Biochemist: The target is a DUF2887 domain-containing protein from Oscillatoriophycideae, possibly just one domain of it, and the design is a 63-residue minibinder.

Target: MRTDSLFYKVFQTLPGTFFELLEENSQLAQNYNFKAVELKELAKRTDGVFLPKRDGDPIYFVEVQFQKDEDLYYRLMQEVFVYLGQNRWQHGWQAVVFWAKRSLDTGIPRCYDGEVQTGYLRSQNPR

Starting design: MTEEEKRERRRSLRNLLRYLTHELNKHLRRRAAGIATEEDEDKIIITRALIRKGERDLAIVNQ

This is the structural model for those sequences.
């Protein structure tokens, strides 16, 4: 998985920005490390994971996309469940996608309905 | 926030703002050359918003 490099740098440097985009308290970032993690079953690393310092807080799996990608949701959810399984994670998690704008969003597949939170970086108000 | 924490945050913010300005200028040069894509235009808008946010955050730290 490859999150946008601009936003990878922003989240790495100012992780509170992620929580602001979620309309959450930006100070929640103090409880997280933003990092890449290894997906052994897929023989790859995936970027864009907010790992909590305490197991009681949820993991956030994050994608930011500036171009159309019809495979994004399937790839994201594959990586989520591989990570959860390989670590036997028993606590909360959330998959999050920020598209640059609404027209790029291919739509959450029905099989993952309710499993992904989406947002749009440009204004949703076209007028 | 301690003085050491403020110093570290200022440094991080300034470094990020330099990075964002560099990235913005890359996209602006592509626009000036007539080769900007829709992605470049999205990046210009969004990077400017991030720069404005970083400048606001830096001003808060400096208070």
């Amino acid at each position: 998985m490859r999150t946008d490099s601009l936003f990878y740098k922003v989240f790495q440097t100012l992780p509170g920005t992620f929580f602001e985009l979620l309309e959450e308290n930006s100070q929640l970032a103090q409880n997280y490390n933003f990092k890449a993690v290894e997906l052994k079953e897929l023989a790859k690393r995936t970027d864009g994971v907010f790992l909590p310092k305490r197991d009681g807080d949820p993991i956030y799996f994050v994608e930011v996309q500036f171009q159309k990608d019809e495979d994004l949701y399937y790839r994201l959810m594959q990586e989520v469940f591989v990570y959860l399984g390989q670590n036997r994670w028993q606590h909360g998690w959330q998959a999050v996608v920020f598209w640059a704008k609404r027209s790029l969003d291919t739509g959450i597949p029905r099989c993952y309905d309710g499993e992904v939170q989406t947002g749009y970086l440009r204004s949703q108000n076209p007028r | 926030m301690t003085e050491e924490e403020k110093r570290e945050r200022r440094r991080s913010l300034r470094n990020l703002l330099r990075y964002l300005t560099h990235e913005l200028n890359k996209h602006l040069r592509r626009r000036a050359a007539g080769i900007a894509t829709e992605e470049d235009e999205d990046k210009i808008i969004i990077t400017r918003a991030l720069i404005r946010k970083g400048e606001r955050d830096l001003a808060i730290v400096n208070q």

How does it sit?

Structural biologist: All structures and changes in binding here are computed, not measured. The binder's first helix lays Leu13, Leu16, Tyr19, Leu20 and Glu23 along the target's stretch from Leu6 to Leu14. Its second helix rests Ile46 and Leu50 on hydrophobic residues, including the target's Phe7, with salt bridges on either side.

Biochemist: The first trial changes binder Glu38 to Ala and Lys43 to Tyr. What do they touch beforehand?

Structural biologist: Glu38 pairs with the target's Lys101, while Lys43 pairs with Asp4 and lies against Phe66. With the mutations, predicted binding is weaker, and the binder has no reliable placement. Removing those charge pairs may be responsible.

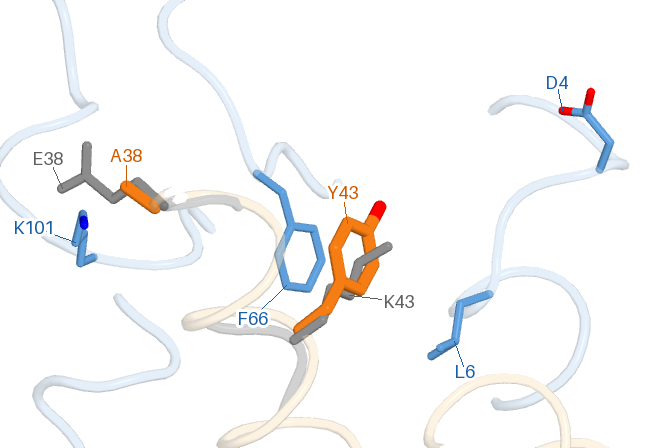
Glu38 to Ala and Lys43 to Tyr near Asp4, Phe66 and Lys101, with old side chains gray, new ones orange and target residues blue. Dashes in these pictures mark polar contacts in a single prediction; the discussion ignores those that don't recur across predictions.

Biochemist: What about Asp42 to Trp with Lys43 to His?

Structural biologist: Asp42, beside Lys43, forms salt bridges to the target's Lys101 and Arg122. Predicted binding is much weaker, with no dependable pose. A bulky, neutral ring probably suits that positive patch poorly, though His43 may contribute.

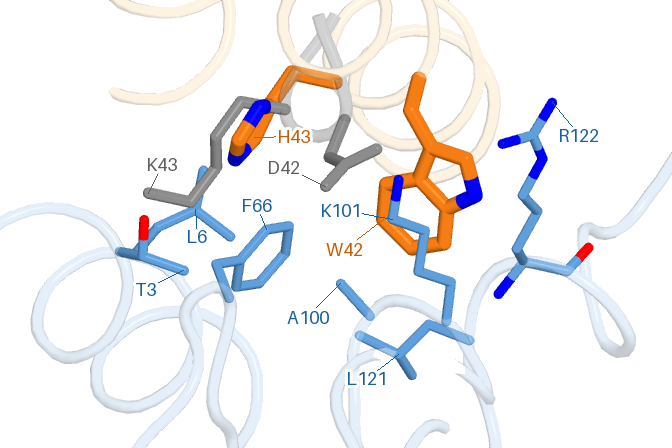
Asp42 to Trp and Lys43 to His beside the target's Phe66, Lys101 and Arg122.

Biochemist: On the first helix, Leu13 to Lys, Leu16 to Arg and Tyr19 to Trp?

Structural biologist: Both leucines touch the target's Leu14, Leu16 also covers Val10 and Thr13, and Tyr19 meets Leu6 and Lys9. This gives far weaker predicted binding and an uncertain placement, plausibly because charges now face a greasy surface.

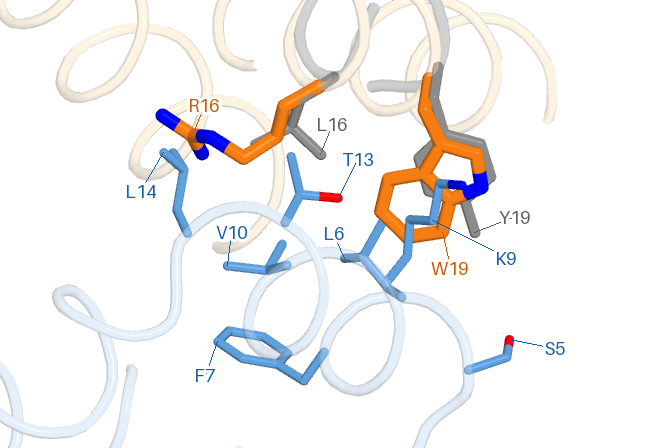
Leu16 to Arg and Tyr19 to Trp, overlaid on the earlier design's pose, near the target's Leu6, Lys9, Val10 and Leu14.

Biochemist: Next, Arg9 to Gln and Ile45 to Pro.

Structural biologist: Arg9 grazes the target's Leu14, and Ile45 grazes Arg122. Predicted binding is essentially unchanged, so the starting design remains the running best. Gln9 makes no lasting contact, and Pro45 rests on Arg122. Proline usually strains helices, and the contacts don't explain its tolerance here.

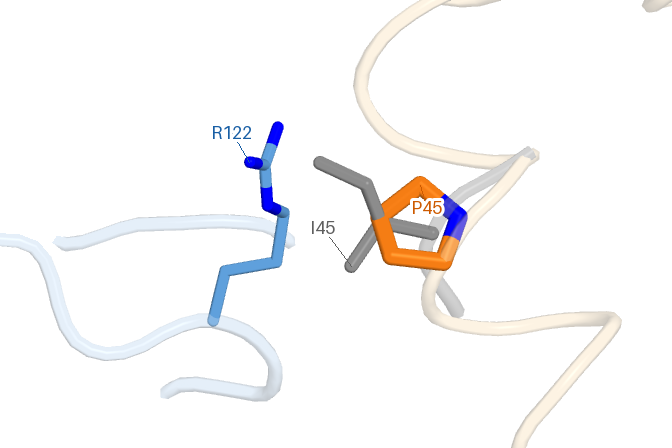
Ile45 to Pro beside the target's Arg122.

Biochemist: And Tyr19 to Phe, Thr47 to Leu and Ala49 to Trp?

Structural biologist: Tyr19 lies on the target's Leu6 and Lys9, Thr47 brushes Leu6, and Ala49 has no consistent partner. Predicted binding is stronger, making this the running best. Phe19 keeps the same partners, Leu47 settles against Leu6, and Trp49 reaches Thr17, Leu21 and Asn125. Added hydrophobic burial probably helps, though no mutation can be credited alone.

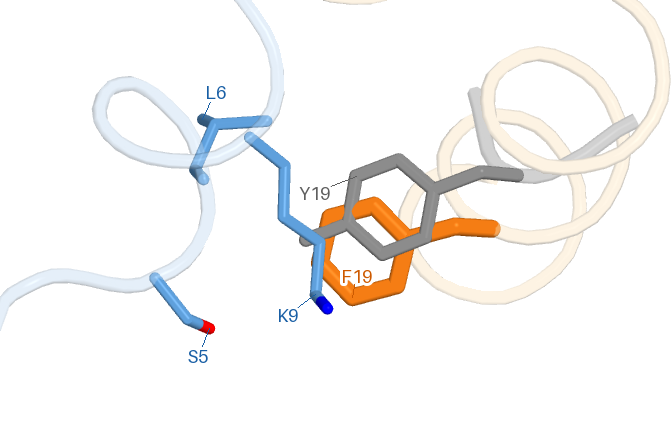
Tyr19 to Phe near the target's Ser5, Leu6 and Lys9.

Biochemist: From there, Ile46 to Tyr and Trp49 to Leu?

Structural biologist: Ile46 sits among the target's Phe7, Phe66, Leu121 and Arg122, and Trp49 has the contacts just described. Much weaker binding is predicted, without a trustworthy pose. Tyrosine may crowd its pocket, leucine may lack tryptophan's reach, or both.

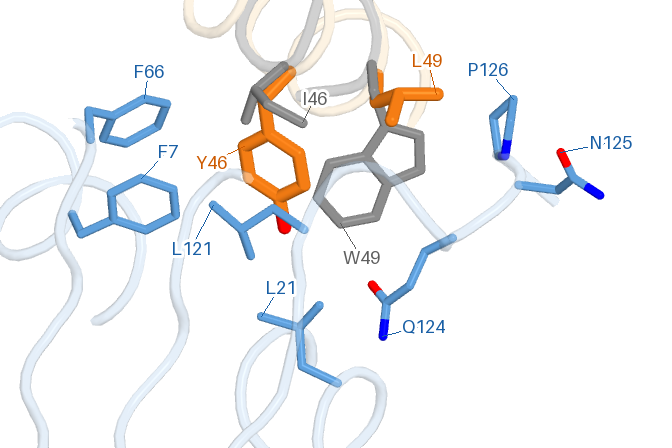
Ile46 to Tyr and Trp49 to Leu among the target's Phe7, Leu21, Phe66 and Leu121.

Biochemist: How about His27 to Arg with Lys43 to Met?

Structural biologist: His27 has no regular contact, and Lys43 now only leans on the target's Phe66. The pair makes predicted binding stronger and joins the running best. Arg27 skims Met1, and Met43 stays on Phe66. A flexible, uncharged chain may suit that ring better than lysine or the aromatics tried earlier, but its effect isn't isolated.

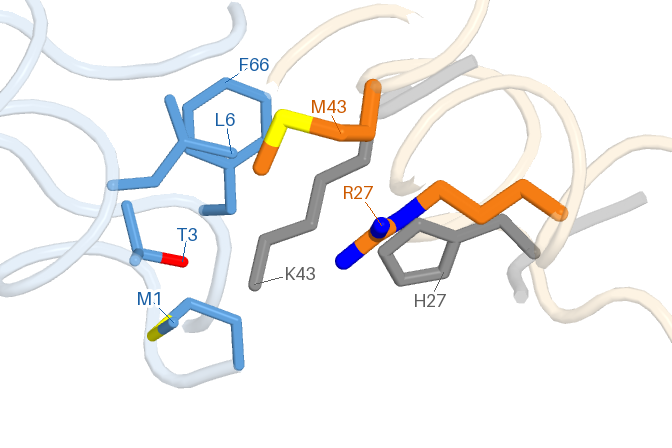
His27 to Arg and Lys43 to Met near the target's Met1, Leu6 and Phe66.

Biochemist: Then Glu38 to Leu and Glu39 to Gln?

Structural biologist: Glu38 pairs with the target's Lys101, while Glu39 touches Phe66 and hydrogen-bonds to Gln67. Predicted binding comes out weaker. Leu38 finds no steady partner and Gln39 only brushes Phe66, so the lost polar links are a likely cause.

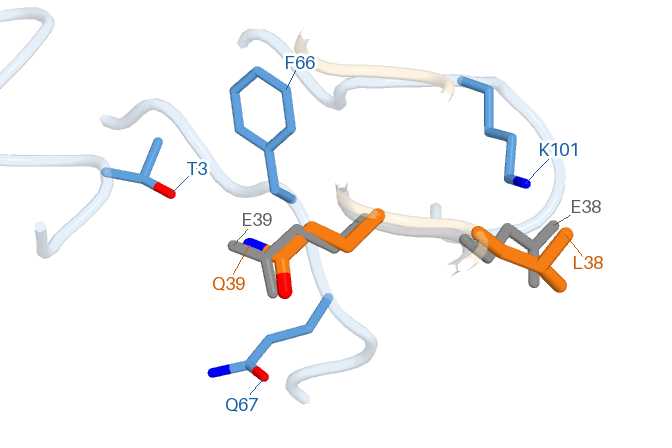
Glu38 to Leu and Glu39 to Gln near the target's Phe66, Gln67 and Lys101.

Biochemist: Suppose Glu39 to Gln comes with Ile45 to Val and Lys53 to Tyr.

Structural biologist: Glu39 has those same partners, Ile45 lightly touches the target's Arg122, Asn125 and Arg127, and Lys53 pairs with Glu20. Predicted binding holds about level, and the running best stands. Gln39 keeps Phe66, Val45 grazes Arg122, and Tyr53 trades the salt bridge for packing on Leu14, Gly16 and Thr17. Since Gln39 is tolerated here, Leu38 looks the likelier cause of the previous drop.

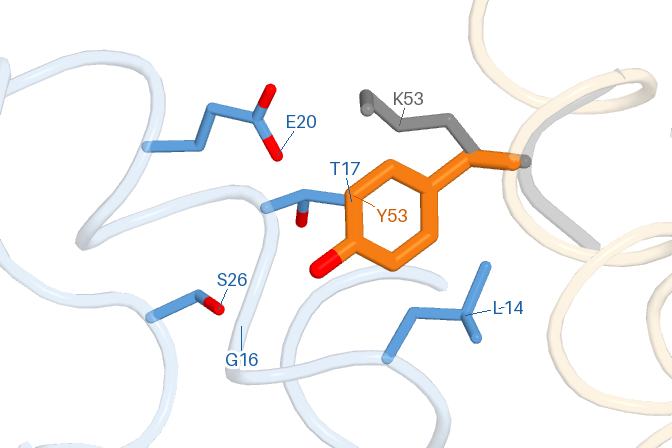
Lys53 to Tyr near the target's Leu14, Gly16, Thr17 and Glu20.

Biochemist: What happens with Leu16 to Phe and Leu47 to Ala?

Structural biologist: Leu16 covers the target's Lys9, Val10, Thr13 and Leu14, while Leu47 now just grazes Leu6. Predicted binding is far weaker. Phe16 retains those partners and Ala47 loses its light contact, which hardly explains so large a drop. The ring may fit poorly, or Leu47 may support the binder's fold.

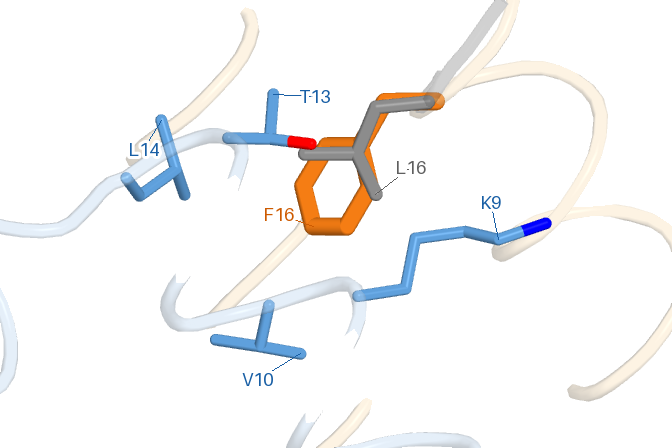
Leu16 to Phe against the target's Lys9, Val10, Thr13 and Leu14.

Biochemist: And Lys26 to Ile, Leu47 to Asn and Arg56 to Tyr?

Structural biologist: Lys26 skims the target's Met1, Leu47 skims Leu6, and Arg56 has no stable contact. The result is weaker predicted binding. Ile26 and Tyr56 hold nothing steadily, while Asn47 still brushes Leu6. The contacts say little, though asparagine is polar and a poor helix former.

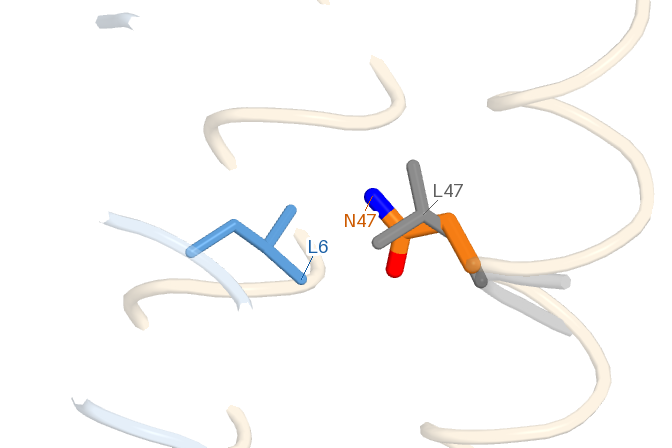
Leu47 to Asn beside the target's Leu6.

Biochemist: What of Leu16 to Ala with Glu38 to Ser?

Structural biologist: Leu16 spans the target's Lys9 to Leu14 patch, and Glu38 pairs with Lys101. Here predicted binding is much weaker. Ala16 reaches only Leu14, and Ser38 offers Lys101 a hydrogen bond instead of a salt bridge. Both shorter side chains probably give up useful contact.

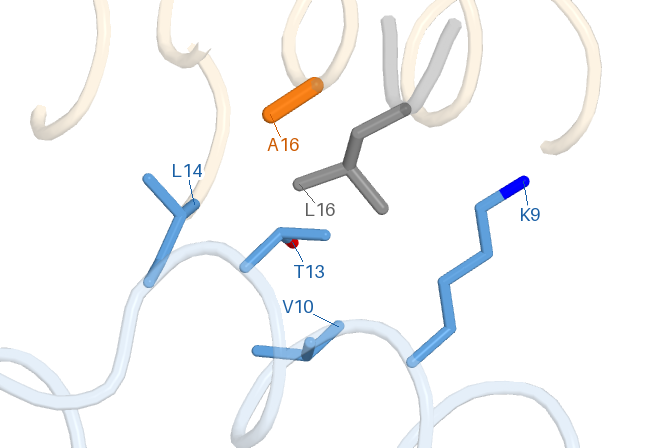
Leu16 to Ala facing the target's Lys9, Val10, Thr13 and Leu14.

Biochemist: Now Glu23 to Arg and Glu39 to Asp.

Structural biologist: Glu23 rests on the target's Met1, and Glu39 on Phe66 and Gln67. Predicted binding turns far weaker, leaving no credible pose. Aspartate may be too short where glutamine was tolerated, or the charge reversal may be unfavorable.

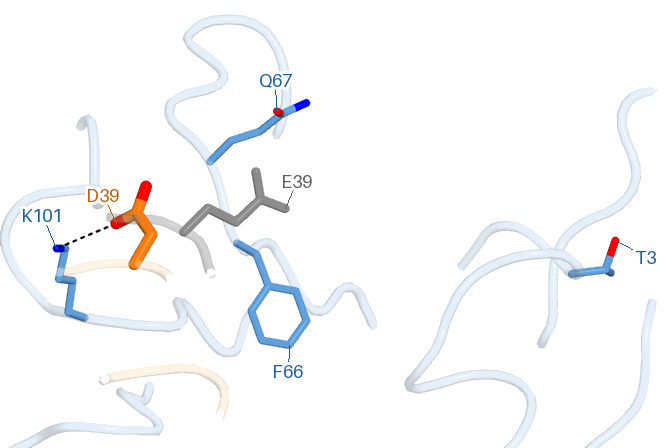
Glu39 to Asp near the target's Thr3, Phe66, Gln67 and Lys101.

Biochemist: How do Ile46 to Val and Arg52 to Met fare?

Structural biologist: Ile46 contacts the target's Phe66, Leu121 and Arg122, while Arg52 has no persistent partner. Stronger binding is predicted, and this becomes the running best. Val46 keeps Phe66 and Leu121, Met52 reaches Pro126, and binder Trp49 gains Gln124. The smaller valine may let the helix seat better, or methionine's added packing may account for the gain.

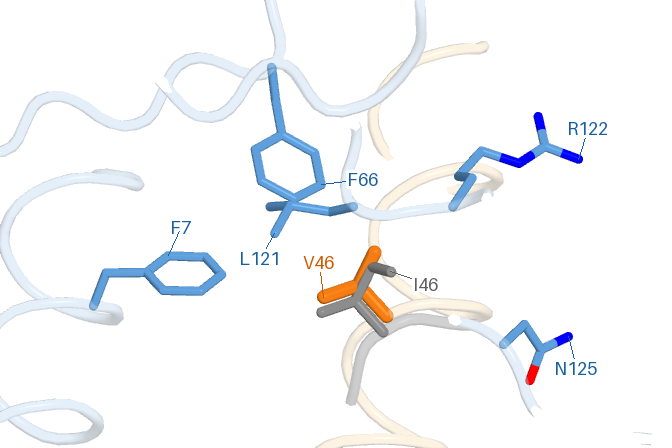
Ile46 to Val among the target's Phe7, Phe66, Leu121 and Arg122.

Biochemist: What about Leu16 to Glu with Lys53 to Tyr?

Structural biologist: Leu16 still covers its patch, and Lys53 pairs with the target's Glu20. Predicted binding is weaker. Glu16 loses the target's Lys9 and Val10, while Tyr53 spreads over Leu14, Gly16, Thr17 and Glu20. Tyr53 was tolerated earlier, so I suspect the charge on a largely nonpolar surface.

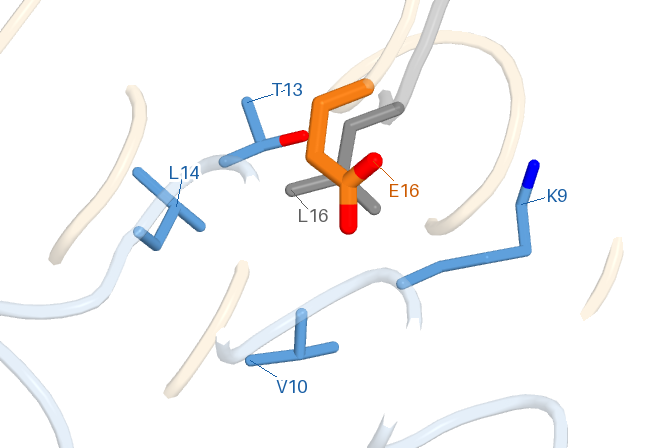
Leu16 to Glu near the target's Lys9, Val10, Thr13 and Leu14.

Biochemist: And Phe19 to Ile with Val46 to Gln?

Structural biologist: Phe19 lies on the target's Met1, Leu6 and Lys9, and Val46 on Phe66 and Leu121. These lead to weaker predicted binding. Ile19 loses Leu6. Gln46 keeps its neighbors and adds hydrogen bonds to Asn125 and the Leu121 backbone, but those may not repay burying a polar group.

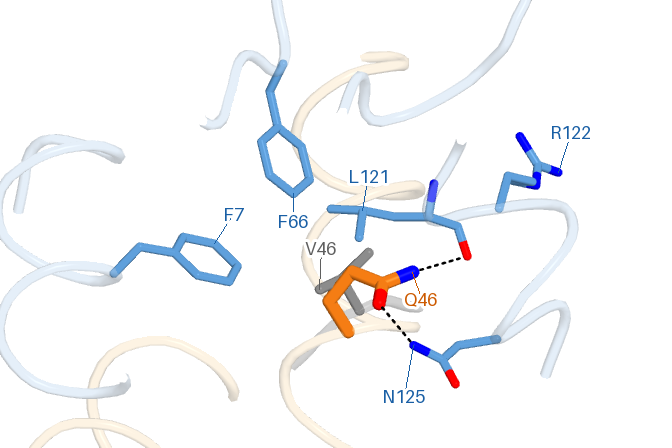
Val46 to Gln near the target's Phe66, Leu121 and Asn125.

Biochemist: What about Leu20 to Ser, Glu23 to Asn and Trp49 to Leu?

Structural biologist: Leu20 brushes the target's Leu6 and Val10, Glu23 touches Leu6, and Trp49 covers Thr17, Leu21 and Gln124. Predicted binding is much weaker, and the placement becomes unreliable. Both variants with Leu49 behave this way, suggesting the large ring matters, although neither isolates it.

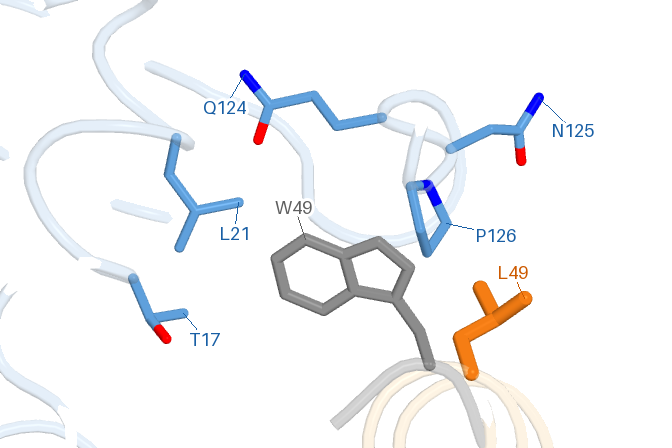
Trp49 to Leu near the target's Thr17, Leu21 and Gln124.

Biochemist: Which design comes out best overall?

Structural biologist: The one carrying Phe19, Arg27, Met43, Val46, Leu47, Trp49 and Met52. Its predicted binding is much stronger than the starting design's, and its interface is modelled with confidence.

Final design: MTEEEKRERRRSLRNLLRFLTHELNKRLRRRAAGIATEEDEDMIIVLRWLIMKGERDLAIVNQ

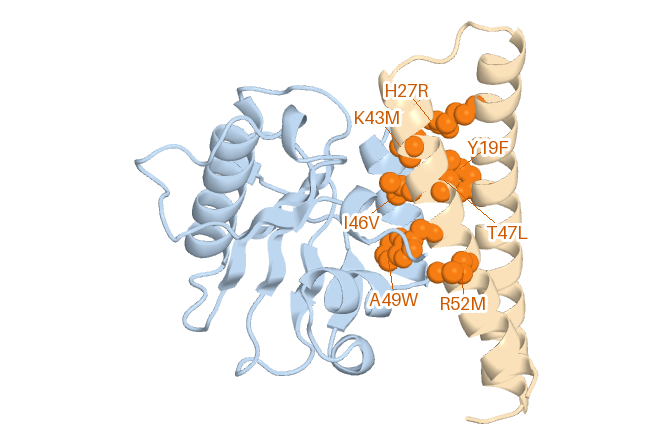
The final complex, with the target pale blue, the binder pale orange and side chains that differ from the start as orange spheres.

Biochemist: So what does this target want from a binder?

Structural biologist: The predictions favor a fitted hydrophobic center with charged edges, though mutations always came in groups, so individual preferences are inferred. On the first helix, they favor Leu16 over the target's Val10 and Leu14, and Phe19 against Leu6 and Lys9. On the second, they favor flexible Met43 on Phe66, compact Val46 beside Leu121, and broad Trp49 over Thr17 and Leu21. Leucine is preferred at 47, while Leu50 covers Phe7 and Val10, and Met52 reaches Pro126.

At the edge, they favor acidic Glu38 and Asp42 facing the target's Lys101 and Arg122. Binder positions 45 and 53 appear more forgiving, and 39 can accept glutamine. They argue against removing the acids at 38 and 42, putting charged, tiny or aromatic residues at 16, placing bulky or polar ones at 46, and shrinking the ring at 49.